Biochemist: The target is a RelE/ParE family toxin from a bacterial type II toxin-antitoxin system, and the binder is a 94-residue miniprotein.

Target sequence: MTQAWQVVFYELPSGRCPVAEFITAQSKSDQALILAELDELQAFGPFPRGNKLRPLRGRLWELRFRGSRCPYRFLFFRASERKIVVVHAFCKQSRKTPQRDLELALRRMREYLSRN

Starting design: KEFTLEDLVEKILKKFNSPELKNLLIDLFEFLESKGGVSSREAFKEFSEKIDKLSDSDFKDFLIAIKIIFYANRRGERISEEEVEELIDALIKQ

Predicted structure:
């Protein structure tokens, strides 16, 4: 049996999925790129291949890659042995503060773990 | 005998009726073949303008096609024609 990882997106209590909304807001070619990167994460897990995966704080990790207009960041954590939960996605820009995105991701991780 | 990536592409193309989508998939696969191990990132960059101009319906079909290719490439020569037909049929039903 294949030992694939499960990649899921964090859902708000309302059922909305902010990561999915972020992805569908991108250009079609960037959506295809994002799908390919997430498929790679699912196939190989959270283990670095190149410089795309970096630890951030605690259990939180960052998948990073360049799109057509922006450097993408997908923040995720390992929820169980074979499960990755993507909690936040954003386009890094010159004036954005990583602290606000980091704190949002950490809050979502804690909320996810409290109910699972 | 051998079920190749070329055989897979032929089956995928038969499921779609859009000439624009079909031509894009053919060009994309030829690009990947000619470069020998070129990443999907390089292909999507090369064809970004054509991908961005796809209709929403054609883009949905495009994403399903590349998911099948990713699955088949991961399986290598271990994927049977029957498994490919099942994946393609799942594409039709969504």

How do they sit together?

Structural biologist: Every structure and outcome here is computed, with no binder made or tested. The binder's third and fourth helices lie against a target helix running from K28 to A43. Binder I51, D52, L54, D56 and F59 gather around target K28 and S29. Binder R41, F44 and L63 cover the nonpolar middle, target A32, L33 and L35, and R41 also forms a salt bridge with target E37. Farther along, binder F70 and R74 meet target A36, D39 and A43.

Biochemist: What does F59Y/F62L do to the binder?

Structural biologist: That mutant ranks far lower. In the fourth helix, F59 rests against target K28 and Q31, while F62 only grazes target A32. Adding a hydroxyl to one ring and replacing the other may disturb that packing, but the mutant has no reliable placement to inspect.

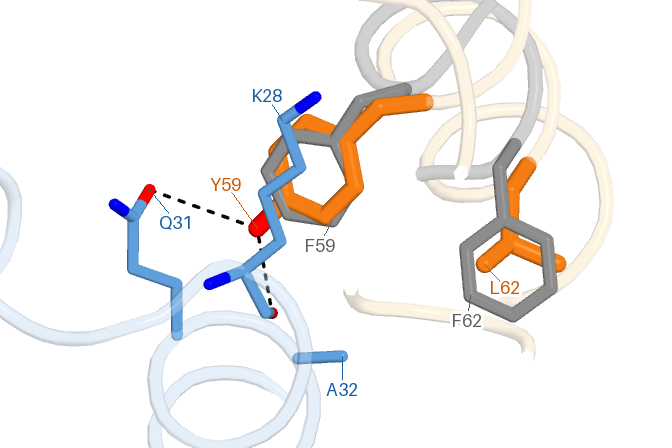
F59Y/F62L near target K28, Q31 and A32, with old side chains gray, new ones orange and target residues blue. These views use one predicted model apiece and draw its polar contacts as dashes; the discussion ignores those that don't recur across predictions.

Biochemist: And R41Q/D89E?

Structural biologist: It ranks about level, so the start remains the working design. Glutamine keeps the third helix's contact with target L33. It gives up the salt bridge to target E37 but also removes a positive charge near target K52, and those effects may cancel. Position 89, in the fifth helix, has no lasting target contact either way.

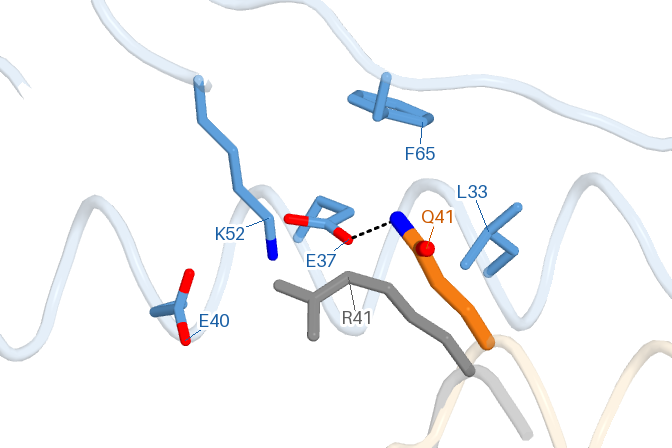
R41Q beside target L33, E37, E40, K52 and F65.

Biochemist: How about S48P/K67V/R74K?

Structural biologist: It is a much poorer predicted binder. Lysine at 74 keeps the salt bridge to target D39 but loses arginine's contact with target A43. Position 48 still skims target S29, position 67 stays off the target, and binder K45 replaces F44 against target L33. Proline and valine both suit helices poorly, so backbone strain may matter more than these small contact changes.

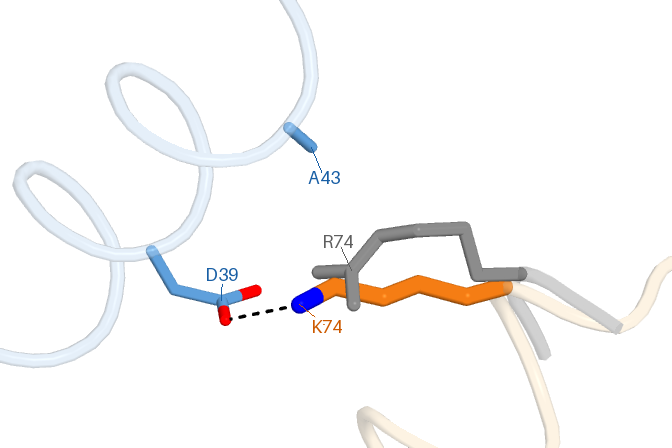
R74K with target D39 and A43.

Biochemist: What happens with S48A/I66F?

Structural biologist: It ranks higher and becomes the working design. Alanine brushes target S29 as serine does, while phenylalanine at 66 loses isoleucine's faint touch on target A32. Elsewhere, binder F70 gains target L35 and binder F44 leaves target L33. Alanine may steady the third helix, or the new ring may adjust the fourth, but the contacts don't settle it.

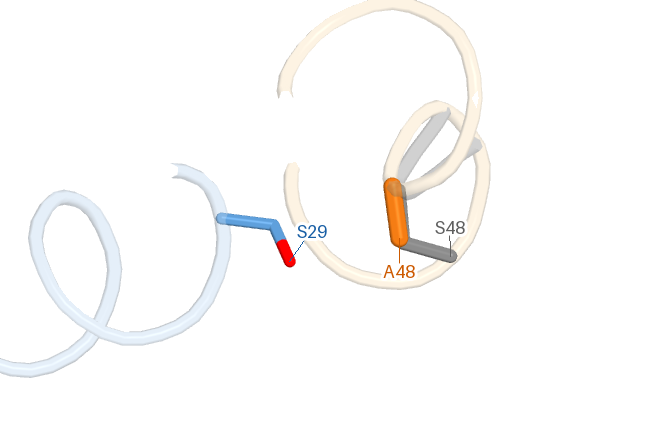
S48A next to target S29.

Biochemist: On that background, what about S40A/R41Q/Q94N?

Structural biologist: These mutations are predicted to improve binding, and they join the working design. Before the change, R41 reaches only target L33, its salt bridge already absent. Glutamine lies against target L33, A36 and E37, and the new alanine at 40 lightly meets target A36. The tail position, 94, stays clear. A snugger third helix is plausible, though R41Q brings no gain alongside D89E and cannot take sole credit.

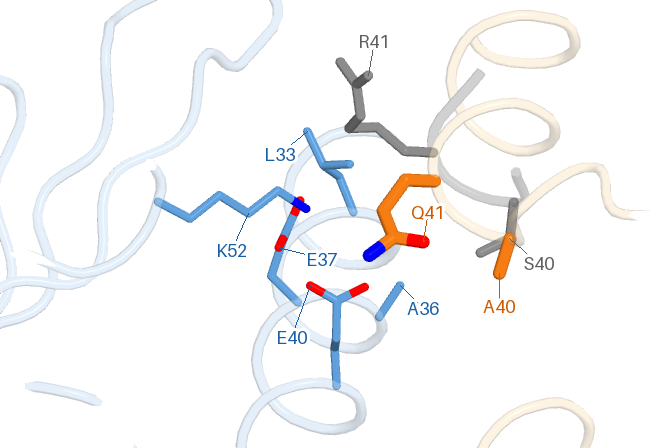
R41Q and S40A with target L33, A36, E37, E40 and K52.

Biochemist: How does F59I/F70Y fare?

Structural biologist: It ranks much lower. Isoleucine keeps target K28 but loses Q31. Tyrosine holds none of F70's contacts with target L35, A36 and D39, perhaps because its hydroxyl fits badly there. Binder R74 also lets go of target D39 and A43. Binder K67 moves from target L35 to pair with D39, and binder L63 takes up L35, evidently without making up the loss.

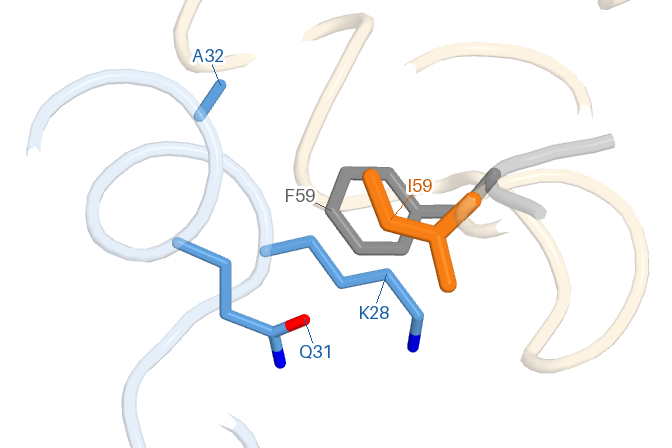
F59I with target K28, Q31 and A32.

Biochemist: And F59T/F66Y/F70M?

Structural biologist: Predicted binding is severely impaired, and no trustworthy arrangement emerges. Small, polar threonine and flexible methionine replace the rings that meet the target helix near either end, probably removing much of the fit. F66 only skims target L35 in the working design, and the part tyrosine plays there is unknown.

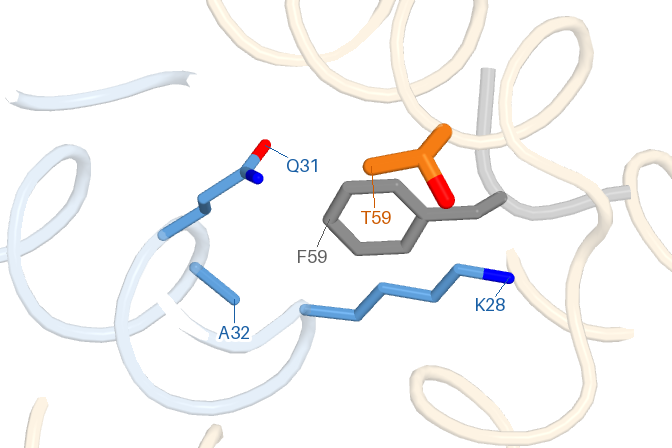
F59T near target K28, Q31 and A32.

Biochemist: What comes of A48H/D52S/F59Q?

Structural biologist: This is a far poorer predicted binder, with an uncertain position on the target. D52, in the third helix, hydrogen-bonds to the backbone of target K28 and S29 and to S29 itself. A carboxylate suits the exposed amides at a helix's start, and serine is shorter and uncharged. Histidine adds bulk near target S29 and glutamine removes the ring at 59, so any of them could contribute.

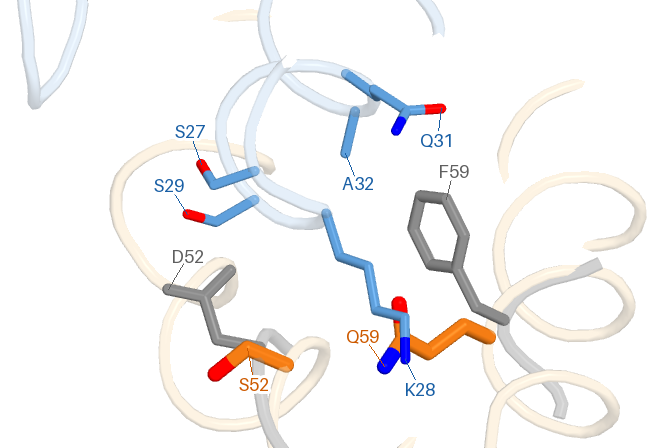
D52S and F59Q, with the mutant laid onto the working design's pose, near target S27, K28, S29, Q31 and A32.

Biochemist: What about F44E/F59Y/R74S?

Structural biologist: The mutant ranks far below the working design and cannot be docked with confidence. F44 covers target A32 and A36, whose methyl groups offer a charge no partner. Serine cannot reproduce R74's salt bridge to target D39 or its reach to Q42 and A43. F59Y again comes with other mutations, so its own cost is unclear.

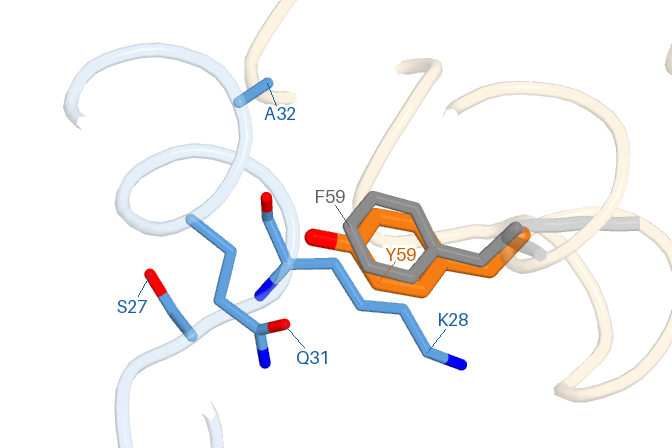
F59Y, with the mutant overlaid on the working design's pose, beside target S27, K28, Q31 and A32.

Biochemist: And Q41R/D56R/F70L?

Structural biologist: It is predicted to impair binding heavily. D56, in the fourth helix, pairs with target K28, whereas arginine brings a like charge and hardly reaches it. Position 41 retains only target L33, and leucine at 70 only target A36. Binder K67 loses target L35, and binder F44 replaces K45 on target L33. The thinner contacts throughout probably add up.

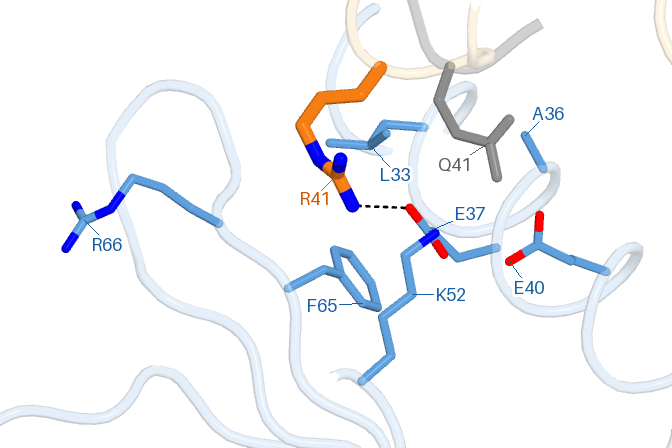
Q41R with target L33, A36, E37, E40, K52, F65 and R66.

Biochemist: Where does F44Y/F70P land?

Structural biologist: It ranks far lower. The binder shifts, yet tyrosine still covers target A32 and A36. Proline gives up F70's hold on target L35 and A36 and just grazes D39, while binder K67 loses target L35. That makes proline, which can also kink the fourth helix, the likelier cause.

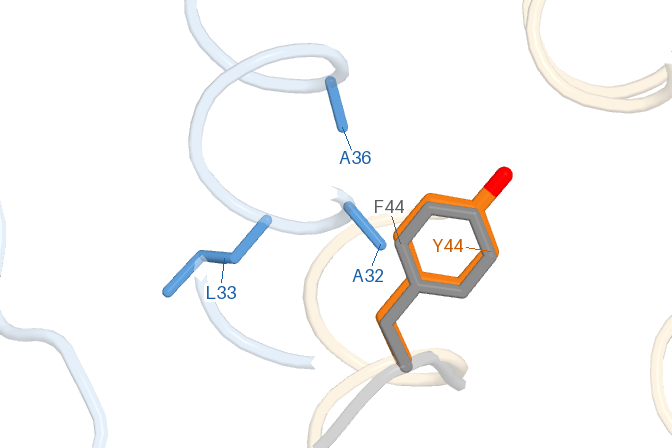
F44Y against target A32, L33 and A36.

Biochemist: What does L54K/R74F/R78Q give?

Structural biologist: A much poorer predicted binder, sitting in a different orientation. The loop backbone at 54 no longer hydrogen-bonds to target K28, position 74 loses target D39, Q42 and A43, and loop position 78 loses its hydrogen bond to target T2. Phenylalanine cannot form a salt bridge, and losing polar anchors at both ends may be what lets the binder move.

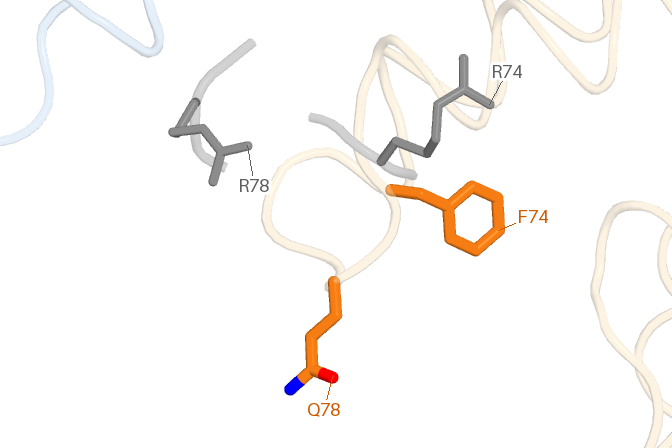
R74F and R78Q, with the old binder laid onto the new pose and no target residue close enough to draw.

Biochemist: How about A48R/F70W?

Structural biologist: It ranks far lower too. Arginine reaches target S29 and S68, and binder Q41 gains a hydrogen bond to target E37. However, tryptophan keeps none of F70's contacts, binder K67 leaves target L35, and binder R74 leaves target A43. The larger ring may not fit, with gains along the third helix failing to offset losses along the fourth.

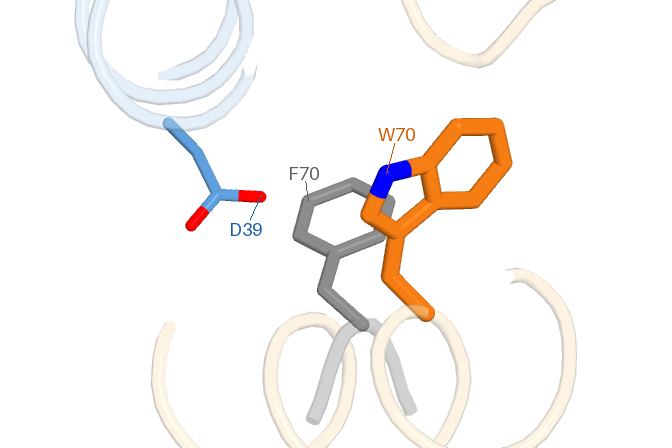
F70W near target D39, with the old binder laid onto the new pose.

Biochemist: And Q41E/F44K/F59M?

Structural biologist: Binding is predicted to be greatly impaired, with no dependable model of the complex. Glutamate at 41 would face the like charge of target E37, lysine would put a charge over target A32 and A36, and methionine lacks F59's flat face. Each is a plausible liability.

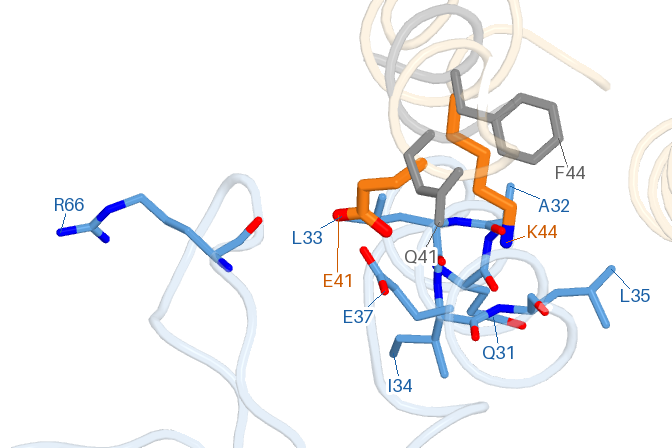
Q41E and F44K, with the mutant overlaid on the working design's pose, near target Q31, A32, L33, I34, L35, E37 and R66.

Biochemist: What happens with Q41R/L54Q/K67P?

Structural biologist: It is a far poorer predicted binder and finds no convincing placement. Proline removes K67's contact with target L35 and probably distorts the fourth helix. L54 bonds to target K28 through its backbone, so glutamine might act by changing the loop's shape. Arginine at 41 is present in the starting design, making it a less likely cause of so large a drop.

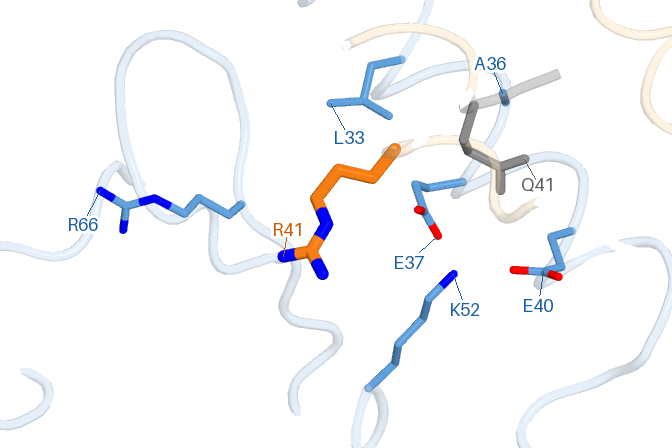
Q41R with target L33, A36, E37, E40, K52 and R66.

Biochemist: And D52W/L63I/R78L?

Structural biologist: This mutant ranks much lower, and its position is unresolved. Bulky tryptophan cannot accept D52's hydrogen bonds from target K28 and S29, and leucine's side chain cannot replace R78's bond to target T2. L63 only brushes target Q31, A32 and L35 in the working design, so I suspect the polar losses more.

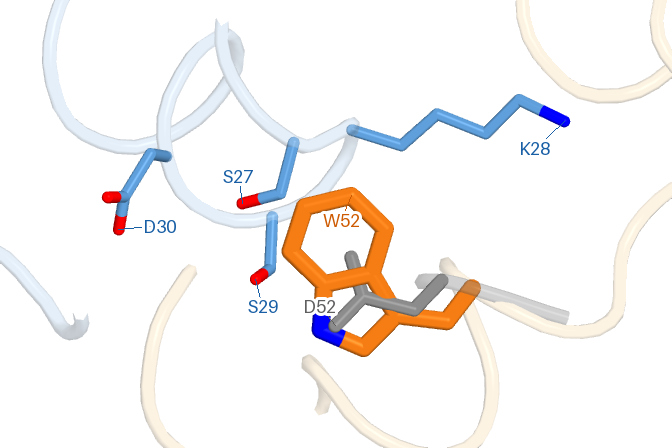
D52W, with the mutant laid onto the working design's pose, beside target S27, K28, S29 and D30.

Biochemist: Which design is best overall?

Structural biologist: The one carrying S48A/I66F and S40A/R41Q/Q94N. It ranks far higher than the start, and its interface is confidently predicted.

Final design: KEFTLEDLVEKILKKFNSPELKNLLIDLFEFLESKGGVSAQEAFKEFAEKIDKLSDSDFKDFLIAFKIIFYANRRGERISEEEVEELIDALIKN

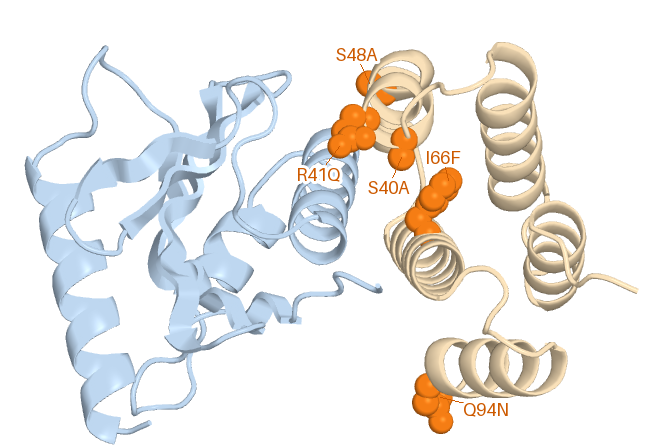
The whole final complex, with the target pale blue, the binder pale orange and side chains that differ from the start as orange spheres.

Biochemist: So what does this target want from a binder?

Structural biologist: The predictions favor a nonpolar cover for its helix, anchored by polar contacts at both ends. Around target K28 and S29, that means binder D52 accepting hydrogen bonds, D56 supplying a negative charge, I51 packing alongside and the L54 loop keeping its shape. At the other end, binder R74 pairs with target D39, and R78 reaches target T2.

In between, they favor phenylalanine at binder 59 and 70 and an aromatic ring at 44, with K45 and K67 lying against target L33 and L35. The higher-ranking combinations add alanine at 40 and 48, neutral glutamine at 41 and phenylalanine at 66.

They argue against helix prolines, charges over the target's alanines, a positive residue facing target K28, and any of the replacements tried for F59 or F70. Since every mutant combines mutations, these preferences are inferred from patterns, and no single position's effect is isolated.